Engineer: Which part of the target does the binder cover? The target is a LacI/GalR-like sensor domain from a bacterial transcriptional regulator, and the binder is a small protein of two main helices.

Target sequence: MFTPHPLHDVDHEHLIYHSTQRFLEAGHRRIAIMNPPEFLNYTGLRLRGYRRVFADAGLQVDPDLIHNSALSFETGCESMNRFLKLDSPPTAFIAPGVSSALGMLNALQNANLQLGVDVGLIAFEGTRFLGFNSPGISAYHASLEEAGEQLCSLLLRRLGGEPAMALQRVKNAEYRDRGSG

Starting binder sequence: SEKERKLSVNRRLKRIAEEALAFYEDVKAKGGGYDPKFVQSQINDLKSVIRLYSEKIAAVEAQ

Backbone model:
Amino acid sequence: MFTPHPLHDVDHEHLIYHSTQRFLEAGHRRIAIMNPPEFLNYTGLRLRGYRRVFADAGLQVDPDLIHNSALSFETGCESMNRFLKLDSPPTAFIAPGVSSALGMLNALQNANLQLGVDVGLIAFEGTRFLGFNSPGISAYHASLEEAGEQLCSLLLRRLGGEPAMALQRVKNAEYRDRGSG
Amino acid sequence: SEKERKLSVNRRLKRIAEEALAFYEDVKAKGGGYDPKFVQSQINDLKSVIRLYSEKIAAVEAQ
């Protein structure tokens, strides 16, 4: 029996490009990405999508915002701790999978961060997404379950060219437009 | 309260791990998913994560 999910049709470069672009358009400037080890084929595709967003915007990529490691909860924790120790920590995070995303969120929770800004995180599990948008730590809970299932469903339905607003679970584009006021 | 906030966070993270586990177990059962070794590694990791959050919840409840 064949799954109805198009897991084997995932365009990793395209997905990372649009996720990174949406974070940048929403006002995030320091966007971290965690990936599998570089020798894995789809890591190169993910990094190409990530780097292309910054190149298209005329911005340089900060190599401290890229961390490639095995895919697990523990390595997700370690990766997030690295990002949070930077002099200017990122406020948006792209995780390579749910286990890593959960590890990253656990480290964020354990650090008891009071960033005072929205934190966004998106994770990919084949075609499945998890998306988080938090004005501080307390808001993480409001979107975790809903964002994961809705983002995965929205992605599957909207890969055919729907606007990046399909990722509205992060809720950042309209704020940026109104923030100019 | 801080206790209620910790319980809420850990319960939601556990539920996300449970949903992800169910997803990967479905992929494994139906075939046609991503690399079978990758799927199995995620299943194993998510089971351990669920146990971790169950233990965290119990520890907070005991306080």

Analyst: It covers a mostly greasy patch with polar edges. On the target, Val98, Leu102 and Leu105 line a helix, with Phe132 in a loop nearby. Phe73 sits at a helix end beside Leu71 and Ser72, while Ser99, Asn106, Gln109 and the strand residue Glu125 offer polar contacts. The binder's first helix lies over the leucines and its second reaches Phe73. Everything here is computed, not measured: the structures are models, and each stronger or weaker verdict reflects how a structure prediction model rates that variant's interface.

Engineer: The first design combines Ile16Leu/Glu19His/Asp45Leu. In the starting binder, Ile16 on helix 1 sits against the target's Leu102 and Phe132, Glu19 grazes Arg128, and helix 2's Asp45 meets Ser72 and hydrogen-bonds to the backbone of Phe73. What happens?

Analyst: The modelled interaction gets weaker, so the starting binder remains the template. The binder settles in a different place, with Leu16 against the target's Cys152 and Leu156, His19 without a lasting contact and Leu45 only near Leu144 and Leu151. Losing Asp45's charged, hydrogen-bonding group may contribute, but the three mutations can't be separated.

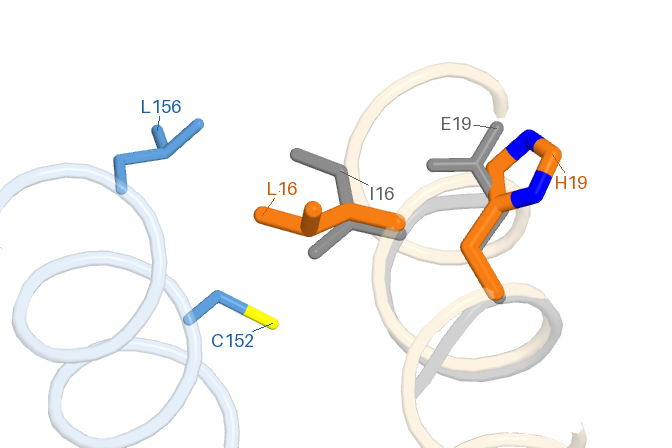
Close-up of Ile16Leu and Glu19His near the target's Cys152 and Leu156, with the old side chains gray, the new ones orange and the target's residues blue. Each close-up shows one of several predicted models, with close polar atoms joined by dashes; only those that persist from model to model count as bonds in the text.

Engineer: Next is Gly32Leu alone, in the loop between the helices. Gly32 makes only a glancing contact with the target's Thr3. Does a larger greasy side chain help?

Analyst: The modelled interface hardly changes, and the template stays. Leu32 merely brushes the target's Pro4, while Ile16 loses Phe132 as the binder shifts. The likely reason is that this loop position sits at the margin, where added bulk finds little to cover.

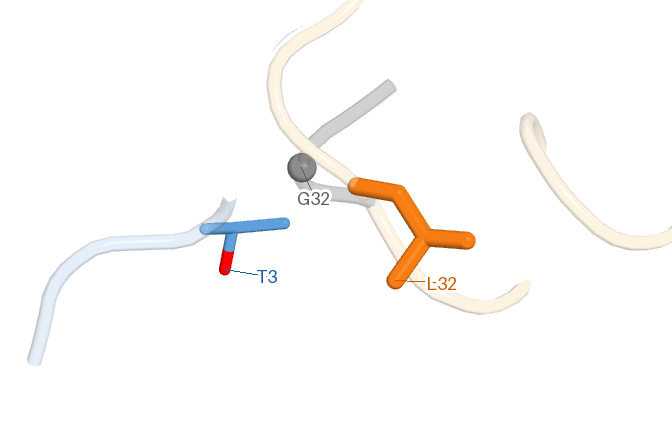
Close-up of Gly32Leu, with the target's Thr3 drawn.

Engineer: Now Tyr24Phe, on helix 1. Tyr24 lies against the target's Glu125 and hydrogen-bonds to it, and the mutation removes only the hydroxyl.

Analyst: Despite the lost hydrogen bond, the modelled interaction gets stronger, and Phe24 enters the template. The new ring has just a light contact with Glu125, so the contacts don't explain the gain. One possibility is that burying the hydroxyl costs more than its bond returns.

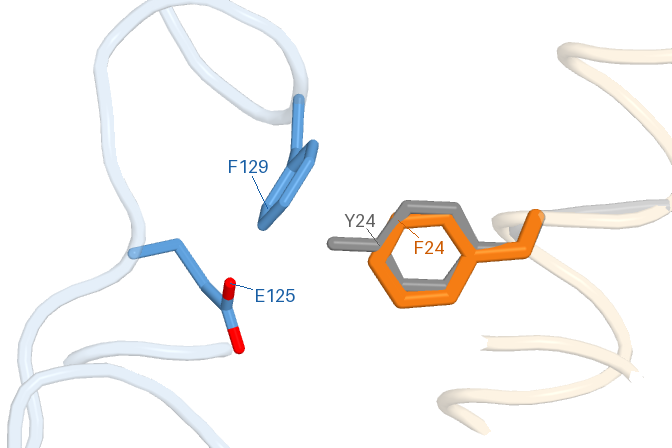
Close-up of Tyr24Phe, with the target's Glu125 and Phe129 drawn.

Engineer: What about Leu52Asn on helix 2? Leu52 rests against the target's Phe73.

Analyst: The modelled interface deteriorates sharply, and the mutation is dropped. Asn52 keeps no lasting contact with the target, though the binder's Arg12 now lies against Glu145. A polar amide is probably a poor partner for an aromatic ring that leucine had covered.

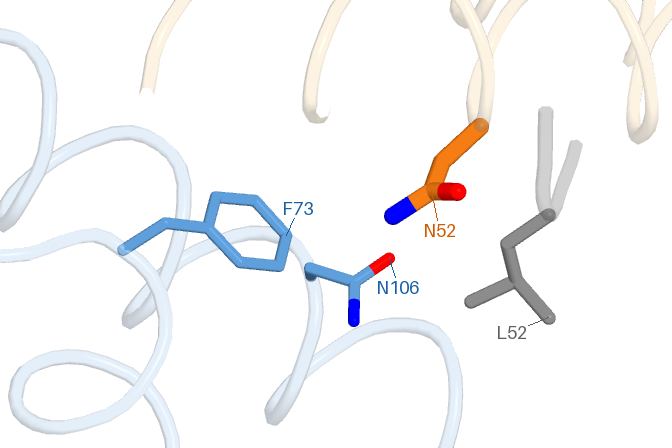
Close-up of Leu52Asn, with the target's Phe73 and Asn106 drawn.

Engineer: The next design is Asp45Ser. The Asp45 side chain hydrogen-bonds to the backbone of the target's Phe73, and serine is also polar, but shorter and uncharged.

Analyst: The modelled interaction gets weaker, so Asp45 stays. Ser45 comes close to the target's Phe73 and Ser99 but holds neither firmly. Its shorter, neutral side chain probably can't replace the aspartate's hydrogen bond.

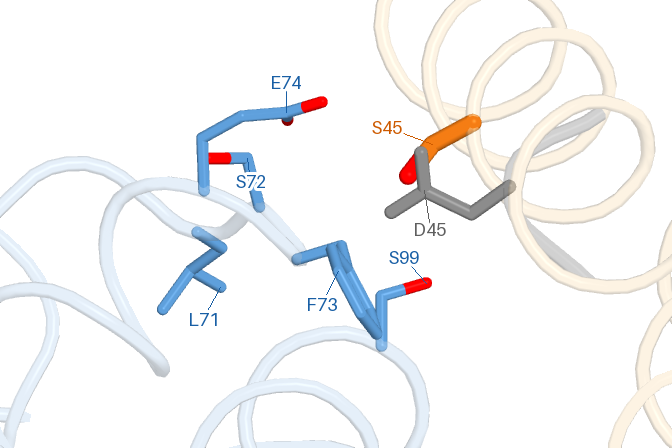
Close-up of Asp45Ser, with the target's Leu71, Ser72, Phe73, Glu74 and Ser99 drawn.

Engineer: Then Leu13Met, on helix 1, where Leu13 nestles against the target's Leu102.

Analyst: The modelled interface improves, and Met13 joins Phe24 in the template. Met13 covers both Leu102 and Leu105 on the target, probably because its side chain is longer and more flexible. Elsewhere, the binder's Phe23 gains contact with Arg128, and Tyr53 takes up a hydrogen bond to Asn106 as Lys56 gives one up.

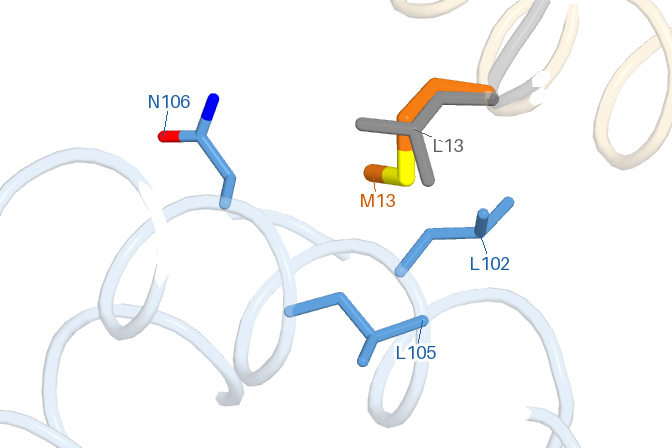
Close-up of Leu13Met, with the target's Leu102, Leu105 and Asn106 drawn.

Engineer: Next, Ala20Gly/Gly32Leu/Tyr53Met go in together. Ala20 sits against the target's Val98, Gly32 grazes Phe2, and Tyr53 on helix 2 hydrogen-bonds to Asn106 and Gln109.

Analyst: The modelled interaction gets much weaker, and none of the three is kept. Met53 does reach the target's Phe73, and Asp45 and Lys56 gain hydrogen bonds to Ser99 and Asn106. Gly20, however, loses Val98 and only skims Phe129, while Leu32 grazes Gly148. Glycine also tends to loosen a helix, which may matter, but the blame can't be assigned.

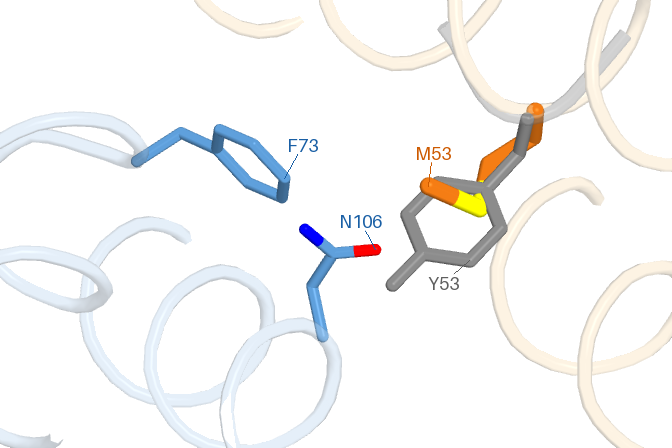
Close-up of Tyr53Met, with the target's Phe73 and Asn106 drawn.

Engineer: Another triple is Arg15Leu/Glu19Tyr/Leu46Thr. Arg15 and Glu19 have no lasting contact with the target, and Leu46 on helix 2 lightly meets Ser99 and Leu102.

Analyst: The modelled interface deteriorates badly, and the template is unchanged. Tyr19 now rests on the target's Cys152, Leu15 brushes Cys152 and Glu174, and Thr46 keeps the same light contacts as before. Met13 and Phe23 even gain contact with Asn106 and Glu125. The contacts don't explain the size of the drop.

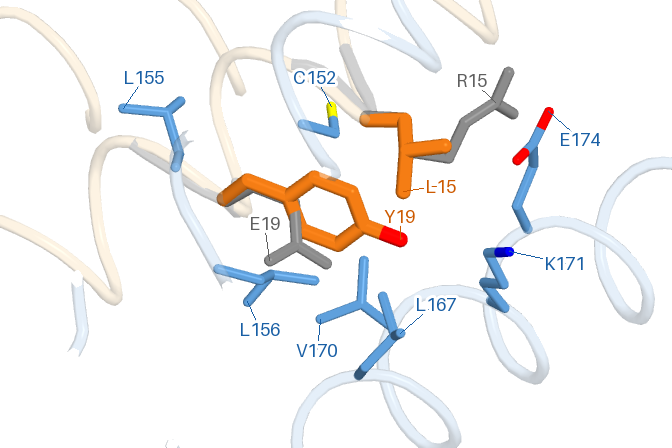
Close-up of Glu19Tyr and Arg15Leu, with the target's Cys152, Leu155, Leu156, Leu167, Val170, Lys171 and Glu174 drawn.

Engineer: What does Ala17Met/Ala20Glu/Tyr34Arg do? Ala17 lightly meets the target's Leu102, Ala20 covers Val98, and Tyr34 in the loop hydrogen-bonds to Glu125.

Analyst: The modelled interaction gets far weaker, and the mutations are discarded. The model can't place this binder reliably, so there are no new contacts to interpret. A charged glutamate facing greasy Val98 is a plausible problem, but so is extra bulk at position 17, and the design doesn't separate them.

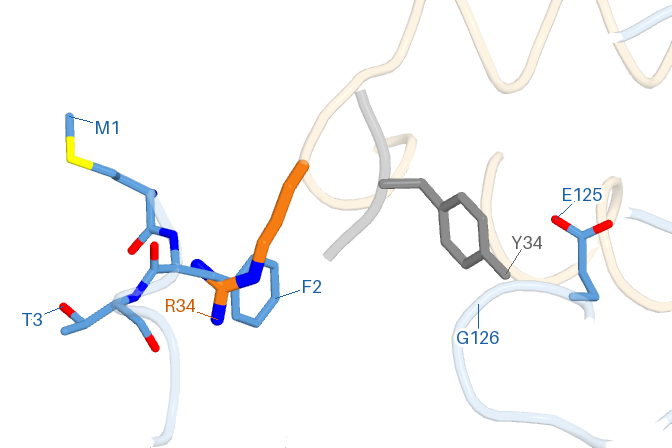
Close-up of Tyr34Arg, with the target's Met1, Phe2, Thr3, Glu125 and Gly126 drawn.

Engineer: Now Arg15Gln/Ala17Leu/Leu52Ile. Arg15 has no lasting contact, Ala17 lightly meets Leu102, and Leu52 lies on Phe73.

Analyst: Again the modelled interface deteriorates severely without a trustworthy placement, and the template holds. Leucine, like methionine before it, is much larger than alanine at position 17, so crowding there is a reasonable suspicion. It remains only that, since other mutations are present both times.

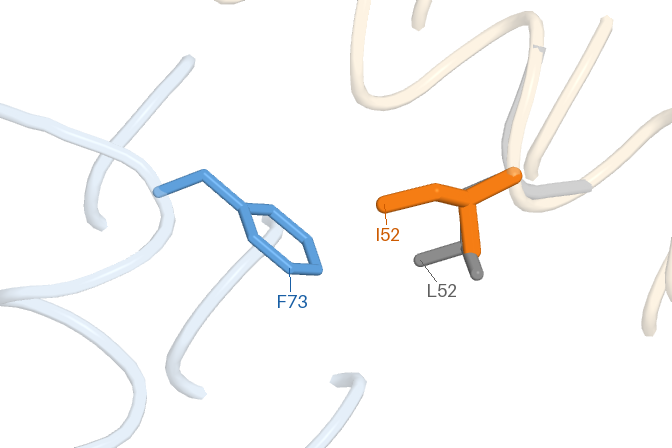
Close-up of Leu52Ile, with the target's Phe73 drawn.

Engineer: Glu19Phe is next, by itself. Glu19 on helix 1 has no lasting contact with the target.

Analyst: The modelled interaction stays about level, and Glu19 is retained. Phe19 finds no lasting contact either, even though the binder shifts. The position probably lies too far out for an aromatic ring to pay off.

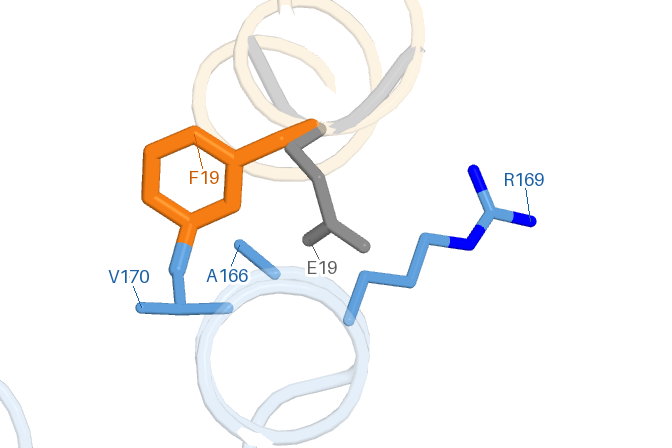
Close-up of Glu19Phe, with the target's Ala166, Arg169 and Val170 drawn.

Engineer: And Val9Thr, near the start of helix 1? Val9 only grazes the target's Gln109.

Analyst: There is little to separate the two modelled interfaces, and Val9 stays. Thr9 makes the same slight contact with Gln109. The two side chains are similar in size, which fits the flat result.

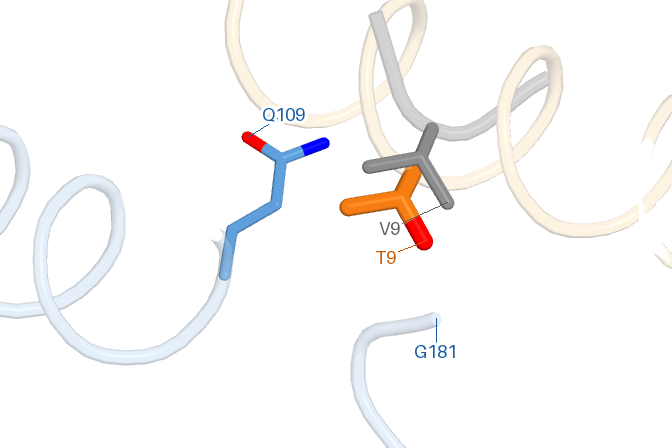
Close-up of Val9Thr, with the target's Gln109 and Gly181 drawn.

Engineer: Position 53 returns with Tyr53Leu alone. Tyr53 hydrogen-bonds to the target's Asn106 and Gln109.

Analyst: The modelled interaction gets weaker, and Tyr53 stays. Leu53 has no lasting contact with the target. Lys56 regains a hydrogen bond to Asn106, but Phe23 comes away from Arg128. Leucine can't form the tyrosine's side-chain hydrogen bonds, and here it seems to offer nothing in return.

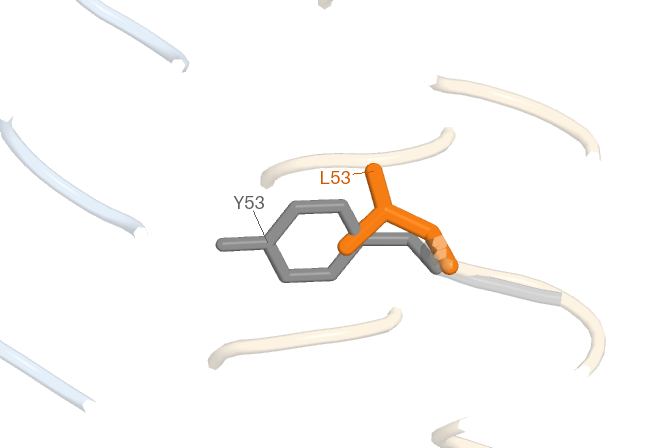
Close-up of Tyr53Leu, with no target residue close enough to be drawn.

Engineer: The following design joins Val9Gly/Phe38Tyr/Tyr53Met. Val9 grazes Gln109, Phe38 on helix 2 covers the target's Leu71, and Tyr53 holds Asn106 and Gln109.

Analyst: The modelled interface improves, and all three mutations enter the template. Tyr38 keeps its contact with Leu71 and adds a hydrogen bond to Glu125, Met53 lies against Phe73, and Met13 also reaches Asn106. Gly9 still only grazes Gln109. Tyrosine's ring and hydroxyl suit both neighbors, but no single mutation can be credited.

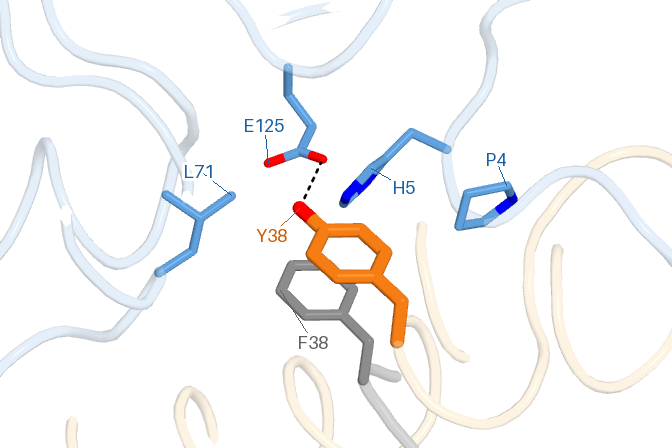
Close-up of Phe38Tyr, with the target's Pro4, His5, Leu71 and Glu125 drawn.

Engineer: Ile16Trp puts a large aromatic side chain on helix 1, where Ile16 touches the target's Leu102 and Phe132.

Analyst: The modelled interaction gets weaker, so Ile16 stays. Yet Trp16 touches more of the target: Val98, Ala101, Leu102, Leu105 and Phe132. Its bulk may strain the fit in ways a list of contacts doesn't show.

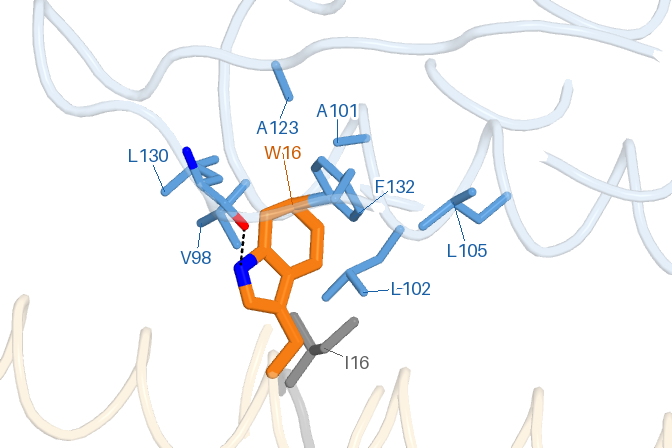
Close-up of Ile16Trp, with the target's Val98, Ala101, Leu102, Leu105, Ala123, Leu130 and Phe132 drawn.

Engineer: Which design is the best overall, then?

Analyst: It is the template carrying Val9Gly, Leu13Met, Tyr24Phe, Phe38Tyr and Tyr53Met. Its modelled interface is far stronger than the starting binder's, and its placement is predicted with confidence.

Final binder sequence: SEKERKLSGNRRMKRIAEEALAFFEDVKAKGGGYDPKYVQSQINDLKSVIRLMSEKIAAVEAQ

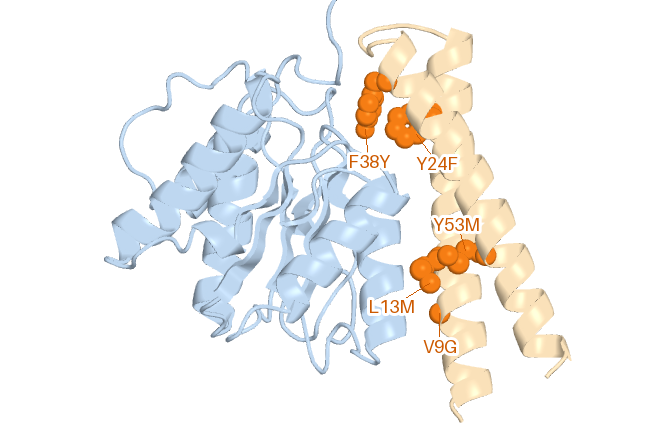
The whole final complex, with the target pale blue, the binder pale orange and the side chains that differ from the start shown as orange spheres.

Engineer: What does this target want from a binder?

Analyst: The predictions favor greasy side chains of the right size over the target's Leu102 and Leu105: methionine at position 13 and isoleucine at 16, where tryptophan is predicted to be worse. Near Val98, small Ala20 is the safer choice, though its replacements were only modelled alongside other mutations. Over Phe73, they favor leucine at 52 and strongly disfavor asparagine. Met53 also reaches that ring, but it appears in one improved combination and one much poorer one, while leucine there is predicted to be weaker than tyrosine.

Polar contacts matter at the rim. Asp45 should keep its hydrogen bond to the backbone of Phe73, since serine weakens the modelled interaction. Tyr38 can pair with Glu125 while covering Leu71, although its own contribution is not isolated. Phenylalanine is favored over tyrosine at 24, so an extra hydrogen bond is not always a gain. Asn10, Gln42 and Lys56 also hydrogen-bond to the target in the final model, but no substitution probes them.

Avoid polar groups facing Phe73, and be wary of enlarging Ala17, a caution that rests on combined mutations. Single changes at 19 and 32 bring little, so the margins look less rewarding than the greasy center.